Engineer: The target is an ATP/GTP-binding protein from Streptomyces.

Target sequence: MEVVAQRAVERLELAEPVIRTSPDEDFVQVVHVPTWIWVESETWDPVSVSASAGGVEVTATARPRKAVWSMGEGGRVVCRGPGTPYSRAYGPGEPSPDCGYTYRRASLSEPGRAYRVSVQVTWDVQWQGAGRSGDVPGLVMEASRDLVVDEVQAVVRR

Starting minibinder sequence: RRLVLVMSEKGKKGKEKALKKLEELAEGAEDEEQWQQFWPLFAILKMLPTVDADKADLEEFLKQLKKKR

Co-folded model of the target and the binder:
């Protein structure tokens, strides 16, 4: 039983999270402007696989539970879901309803002049088969990317 | 490197004028991806105790927001 459950769990292919932000990743982020963070919804889908041995079939199901973000300033954001993609339904400068971060310092003094932003998604895994079930300690999927953060200087023309 | 926003001396309702000019520039946005190029500047203008800004200066600031190269 446990060998078949382990084989099912080993067959799970969890998605690497794909980091998204607003302002978009191709643009600089701005100090004091709320940055929205989320992972692509396709990488937040539950997955199931089955394995068989000796006439016994076991199904393992993995479900994402939370995302922990490191934003590069020593701050962390714990989000219980994938985050909300920005859209024009929200006003400019409005912070994310569920997953966001506002930078306080430009990234100029960092290696590569960018913060390294990372996310760790914890997946809960359960297996079931032959009238039995069990839990497996959470699996973590991780991704990172660089974000450039700049300050605004206002200059008045006469 | 820092982002430079060039503004004009105050006139009556300078912030409102700058926001309106930015709205006119953003009218060309056809989808959310294009509109996202503008929203950081909307947010910035709303947060500053602002004077007016010409469309050309707003456009120059928008170019700075792109990671460039």
């Amino acid at each position: 039983m446990e060998v078949v459950a382990q084989r099912a769990v080993e067959r799970l292919e969890l998605a690497e999270p794909v980091i998204r932000t607003s302002p978009d990743e191709d643009f600089v982020q701005v100090v004091h402007v709320p940055t929205w963070i989320w992972v692509e919804s396709e990488t937040w889908d539950p997955v199931s696989v089955s394995a068989s041995a000796g006439g016994v079939e076991v199904t393992a199901t993995a479900r994402p539970r939370k995302a922990v973000w490191s934003m590069g300033e020593g701050g962390r954001v714990v989000c219980r879901g994938p985050g909300t993609p920005y859209s024009r339904a929200y006003g400019p400068g409005e912070p994310s309803p569920d997953c966001g971060y506002t930078y306080r310092r430009a990234s100029l003094s960092e290696p590569g002049r960018a913060y390294r932003v990372s996310v760790q998604v914890t997946w809960d895994v359960q297996w079931q088969g032959a009238g039995r079930s069990g839990d497996v300690p959470g699996l973590v999927m991780e991704a990172s990317r660089d974000l450039v953060v700049d300050e605004v200087q206002a200059v008045v023309r006469r | 490197r820092r982002l430079v926003l060039v503004m004009s001396e105050k006139g009556k309702k300078g912030k409102e004028k700058a926001l309106k000019k930015l709205e006119e520039l953003a009218e060309g946005a056809e989808d959310e991806e294009q509109w996202q190029q503008f929203w950081p500047l909307f947010a910035i203008l709303k947060m500053l105790p602002t004077v007016d800004a010409d469309k050309a200066d707003l456009e120059e600031f928008l170019k700075q927001l792109k990671k460039k190269r």

Analyst: Every structure and outcome here is a computed prediction, not a measurement.

Engineer: What comes of mutating Pro40 to His and Phe42 to Met, both in the binder's second helix?

Analyst: Predicted affinity is higher, making this the best design so far. His40 keeps proline's contact with target Pro23, reaches target Val30 and hydrogen bonds to the backbone of target Val28, which proline's side chain cannot do. Met42 rests against target Pro92 just as phenylalanine does, and binder Gln36 gains hydrogen bonds to target Asp24. Histidine is a plausible source of the gain, but the mutations come together.

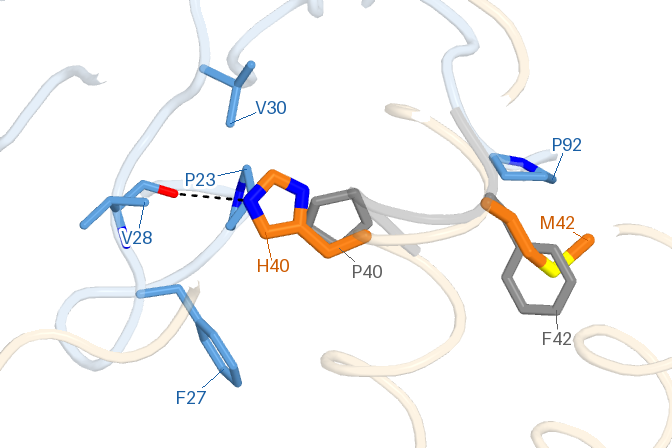
Pro40 to His and Phe42 to Met beside target Pro23, Val28, Val30 and Pro92, with old side chains gray, new ones orange and target residues blue. Here and below, any dashes link polar atoms that lie close in one sampled model; the text goes by what most predictions agree on, which may be fewer bonds.

Engineer: Building on that, what about Met42 to Gln with Leu65 to Val in the third helix?

Analyst: The pair is computed to be strongly unfavorable. Gln42 still meets target Pro92, and Val65 keeps the backbone hydrogen bond to target Val28, but binder Leu3 and Gln36 lose contacts. Polar glutamine may suit the proline ring less well, and valine is a poorer helix former than leucine.

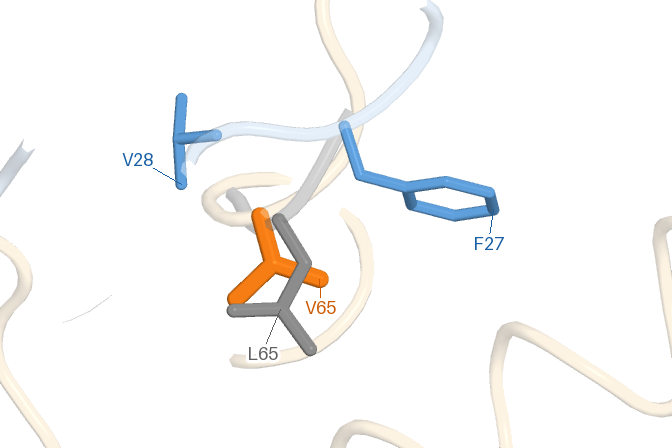
Leu65 to Val beside target Phe27 and Val28.

Engineer: And Lys66 to Leu with Lys67 to Tyr, in the binder's tail?

Analyst: Predicted affinity is much lower. Position 66 stays against target Phe27. Lys67 hydrogen bonds to the target backbone at Glu25 and Asp26 and touches target Val148, whereas Tyr67 gives those up and lies against target Phe27 and Val28. Hydrophobic contact apparently cannot replace that polar anchoring.

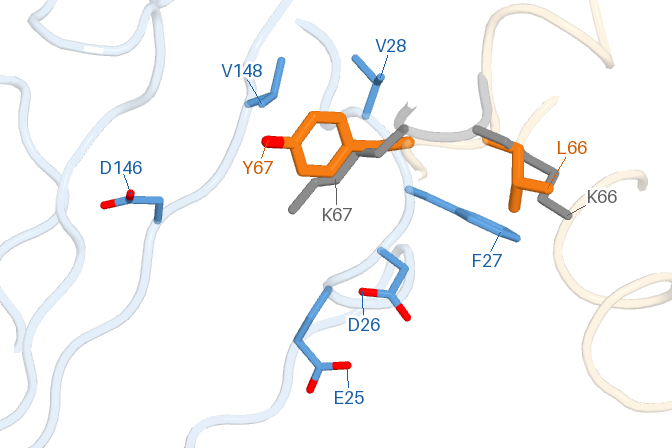
Lys66 to Leu and Lys67 to Tyr near target Glu25, Asp26, Phe27, Val28 and Val148.

Engineer: How about Trp39 to Glu in the second helix, with Thr50 to Asn in the following loop?

Analyst: Predicted affinity is about the same, so neither is kept. Glu39 preserves the hydrogen bond to target Tyr86 and contact with target Pro92. It loses tryptophan's packing against target Tyr86 and Gly91 and its bond to the target's Tyr90 backbone, suggesting the large ring is dispensable. Neither residue at position 50 engages the target consistently.

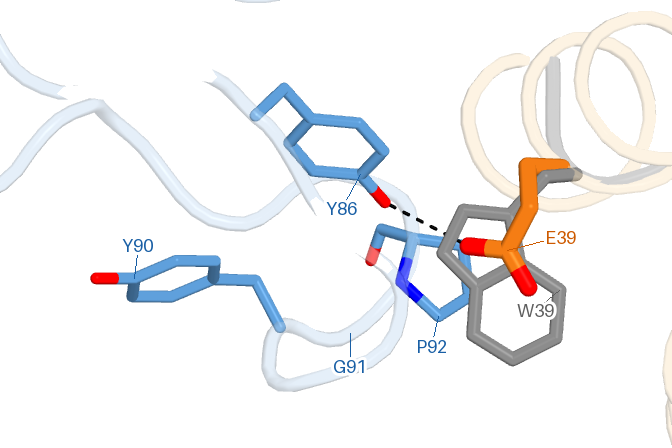
Trp39 to Glu beside target Tyr86, Tyr90, Gly91 and Pro92.

Engineer: What happens with Glu9 to Trp and Leu48 to Val, both in binder loops?

Analyst: They are computed to be highly unfavorable. Beforehand, Glu9 lies against target Val156 and Leu48 only grazes target Val152. The variant cannot be placed reliably on the target, so there are no new contacts to explain the drop.

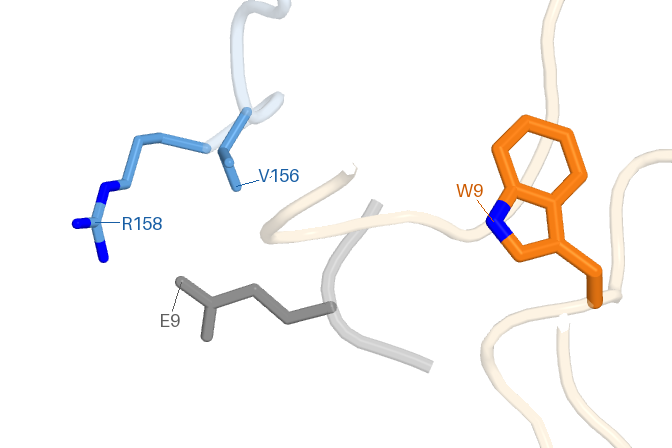
Glu9 to Trp, overlaid on the earlier design's pose, near target Val156 and Arg158.

Engineer: What about Val4 to Arg in the binder's strand, with Trp39 to Gln?

Analyst: This round is computed to be roughly neutral, and the best design so far stands. Arg4 touches target Val155 as valine does. Gln39, like glutamate, retains the hydrogen bond to target Tyr86 and contact with target Pro92, which may be what matters there.

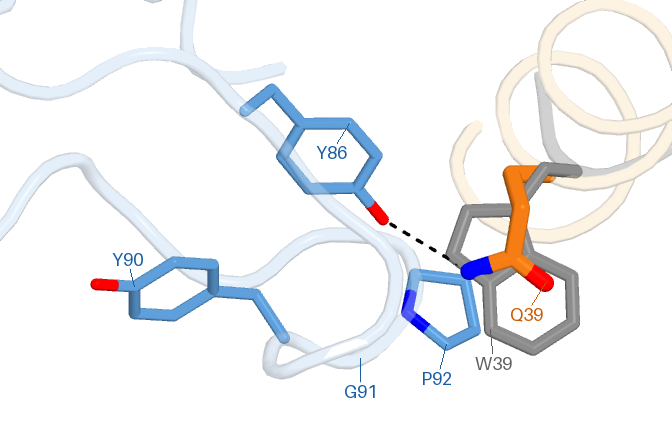
Trp39 to Gln beside target Tyr86, Tyr90, Gly91 and Pro92.

Engineer: And Arg1 to Tyr at the binder's N terminus, with Glu33 to Asn in the second helix?

Analyst: Predicted affinity is far lower. Arg1 forms a salt bridge with target Asp150, while uncharged tyrosine merely brushes that residue and target Leu108 and Arg113. Position 33 skims target Phe27 either way. The missing charge pair may contribute, along with contacts lost by binder Gln36, His40 and Lys66.

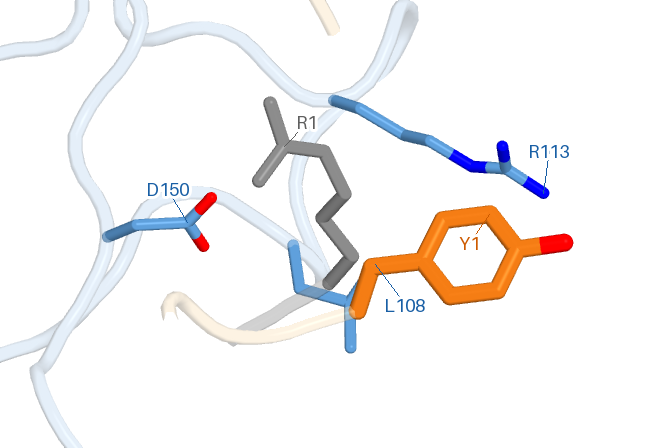
Arg1 to Tyr near target Leu108, Arg113 and Asp150.

Engineer: How do Leu3 to Asp in the strand and Glu32 to Gln in the second helix fare?

Analyst: Together they are computed to be very unfavorable. Leu3 nestles against target Val28, Asp150 and Val152, and its backbone pairs with target Glu151 and Gln153. Aspartate loses all this and brings a negative charge near target Asp150, where repulsion is likely. Gln32 also forfeits glutamate's salt bridge to target Arg88, so both mutations may hurt.

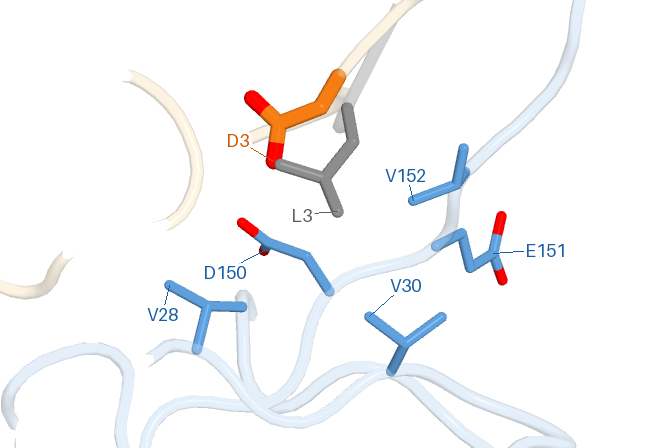
Leu3 to Asp among target Val28, Val30, Asp150, Glu151 and Val152.

Engineer: What about Glu33 to Phe with His40 to Val?

Analyst: Predicted affinity is sharply lower. Phe33 makes fuller contact with target Phe27, but Val40 holds only target Pro23, losing target Val30 and the hydrogen bond to target Val28. This fits a useful role for His40, without isolating it.

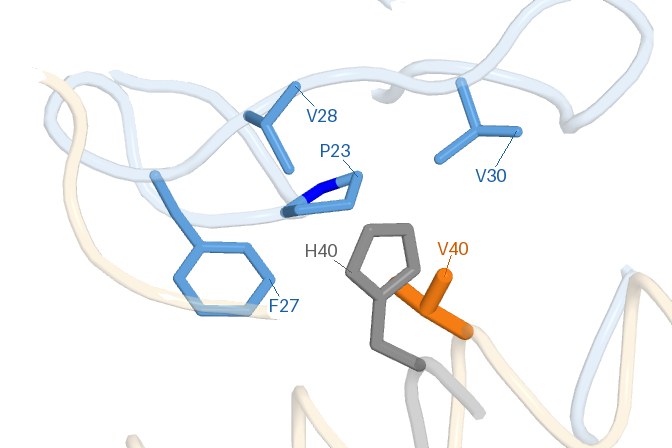
His40 to Val beside target Pro23, Phe27, Val28 and Val30.

Engineer: And Val4 to Arg again, now with Ile44 to Val in the second helix?

Analyst: The combination is computed to be favorable, and both carry forward. Arg4 trades valine's contact with target Val155 for a hydrogen bond to target Gln153, while the smaller Val44 still touches target Val30. The new bond might help, but Arg4 also appears in a neutral round, so neither mutation earns sole credit.

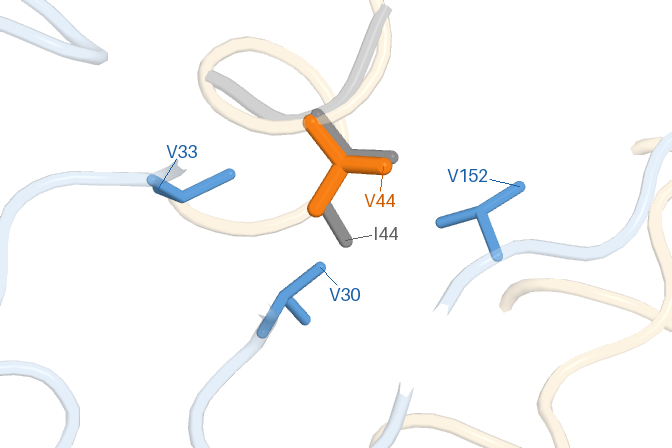
Ile44 to Val near target Val30, Val33 and Val152.

Engineer: From there, what do Glu33 to Lys and Trp39 to Glu do?

Analyst: Predicted affinity is essentially unchanged, and neither is adopted. Glu33 sits near the like-charged target Asp26, whereas Lys33 forms salt bridges with target Asp24 and Asp26 and leans on target Phe27. Glu39 again sheds much of tryptophan's packing while still bonding to target Tyr86. A gain and a loss may cancel, or both may be small.

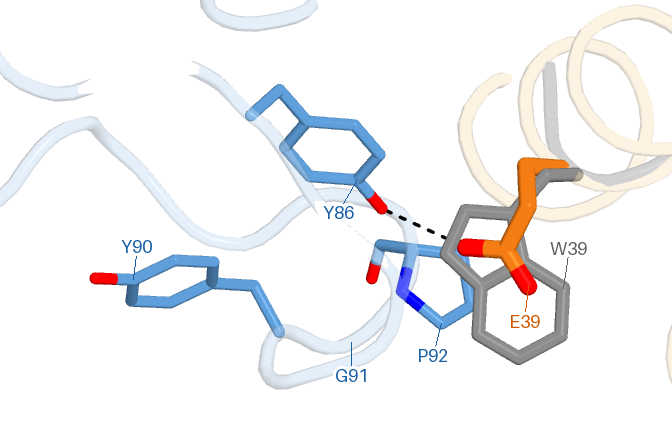
Trp39 to Glu alongside target Tyr86, Tyr90, Gly91 and Pro92.

Engineer: What about Arg1 to Met, with Phe61 to Arg in the third helix?

Analyst: Predicted affinity is much lower. In the best design so far, Arg1 lightly touches target Leu108 and Phe61 sits against target Val152. Putting a charge by that valine could be costly, but the variant's placement is too uncertain to confirm it.

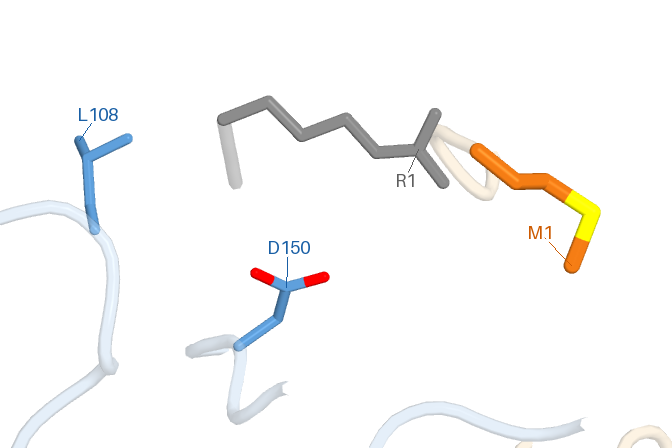
Arg1 to Met, overlaid on the earlier design's pose, near target Leu108 and Asp150.

Engineer: And Gln64 to Leu in the third helix, with Lys66 to Ala?

Analyst: That is computed to be strongly unfavorable. Position 64 hardly reaches target Val28 either way, while short alanine loses most of lysine's contact with target Phe27. Binder Gln36 and His40 lose contacts too. Side-chain length at 66 may help hold this target loop.

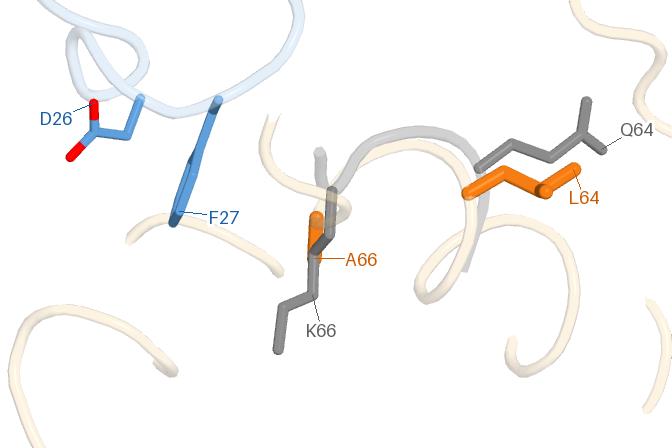
Gln64 to Leu and Lys66 to Ala near target Asp26 and Phe27.

Engineer: What happens with Glu33 to Lys and Gln37 to Leu, a helical turn apart?

Analyst: Predicted affinity is higher, and both join the best design so far. Lys33 again replaces a like-charge encounter with salt bridges to target Asp24 and Asp26, and it contacts target Phe27. Leu37 meets that ring as glutamine does, but with a nonpolar side chain. The pair seems to match an acidic loop bearing an aromatic residue, though neither is tested alone.

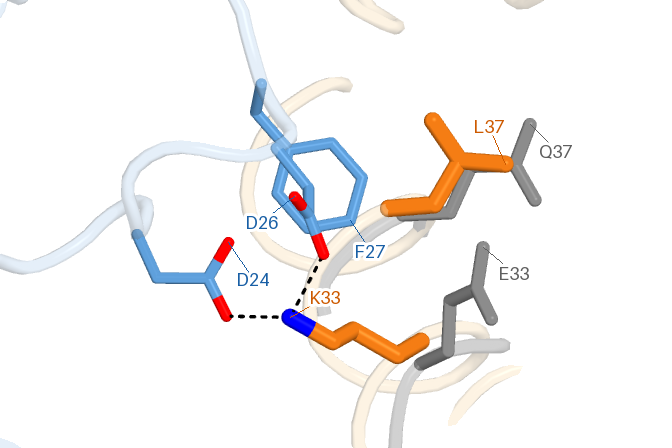
Glu33 to Lys and Gln37 to Leu beside target Asp24, Asp26 and Phe27.

Engineer: How about Leu5 to Tyr in the strand, with Leu37 to Val?

Analyst: They leave predicted affinity lower. Tyr5 keeps the backbone bonds to target Gln153 and Val155 and adds packing along target Val152 to Ala154, while Val37 still touches target Phe27. However, binder Leu3 loses packing and binder Met7 loses its backbone bond to target Arg157. The bulkier ring may disturb the strand's fit.

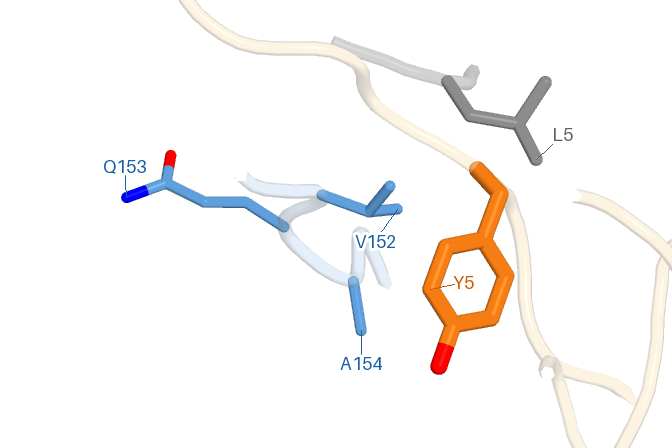
Leu5 to Tyr beside target Val152, Gln153 and Ala154.

Engineer: And Arg1 to Phe, with Met47 to Leu in the second helix?

Analyst: The pair is computed to be unfavorable. Leu47 keeps methionine's contacts with target His32 and Val33. Phe1 loses the salt bridge to target Asp150 and pairs its backbone with target Gln153, while binder Leu3 leaves target Glu151 and bonds to target Val155. The strand appears to slip in register, perhaps because Arg1 helps position it.

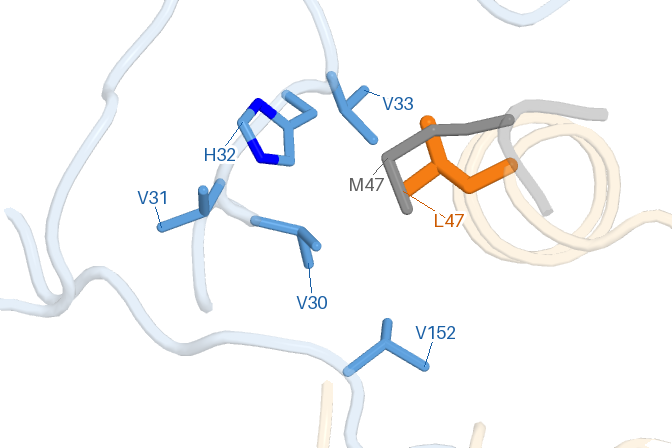
Met47 to Leu near target Val30, His32, Val33 and Val152.

Engineer: Which design is best overall?

Analyst: The one carrying Val4 to Arg, Glu33 to Lys, Gln37 to Leu, Pro40 to His, Phe42 to Met and Ile44 to Val. Its predicted affinity is far higher than the starting design's, and its interface is confidently modelled.

Final sequence: RRLRLVMSEKGKKGKEKALKKLEELAEGAEDEKQWQLFWHLMAVLKMLPTVDADKADLEEFLKQLKKKR

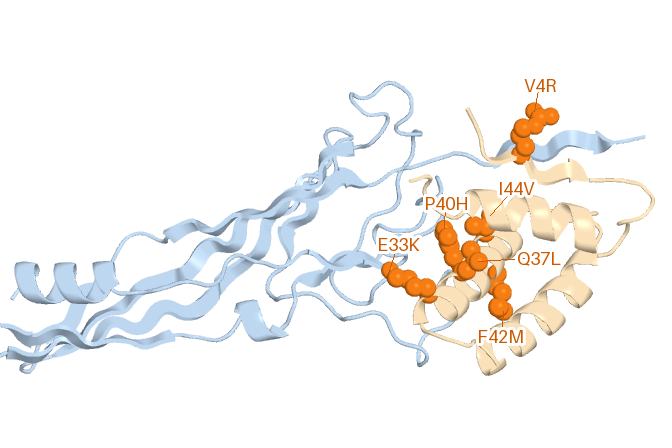
The final complex, with the target pale blue, the binder pale orange and side chains that differ from the start as orange spheres.

Engineer: What does this target want from a binder?

Analyst: The predictions favor a binder strand whose backbone at positions 3, 5 and 7 pairs with target Glu151 through Arg157. Binder Leu3 and Phe61 supply hydrophobic contact around target Val152, and binder Arg1 offers a positive charge to target Asp150.

On the second helix, they favor positive Lys33 by target Asp24 and Asp26, nonpolar Leu37 on target Phe27, and His40 bonding to the target's Val28 backbone, with Met42 and Val44 covering target Pro92 and Val30. Binder position 39 tolerates smaller polar residues that still bond to target Tyr86. In the tail, Lys66 and Lys67 hold the target loop around Phe27.

Because the mutations come in pairs, individual preferences are inferences. Still, the predictions argue against putting charges at hydrophobic contacts, removing Arg1 or the tail lysines, and adding bulk that disrupts the strand pairing.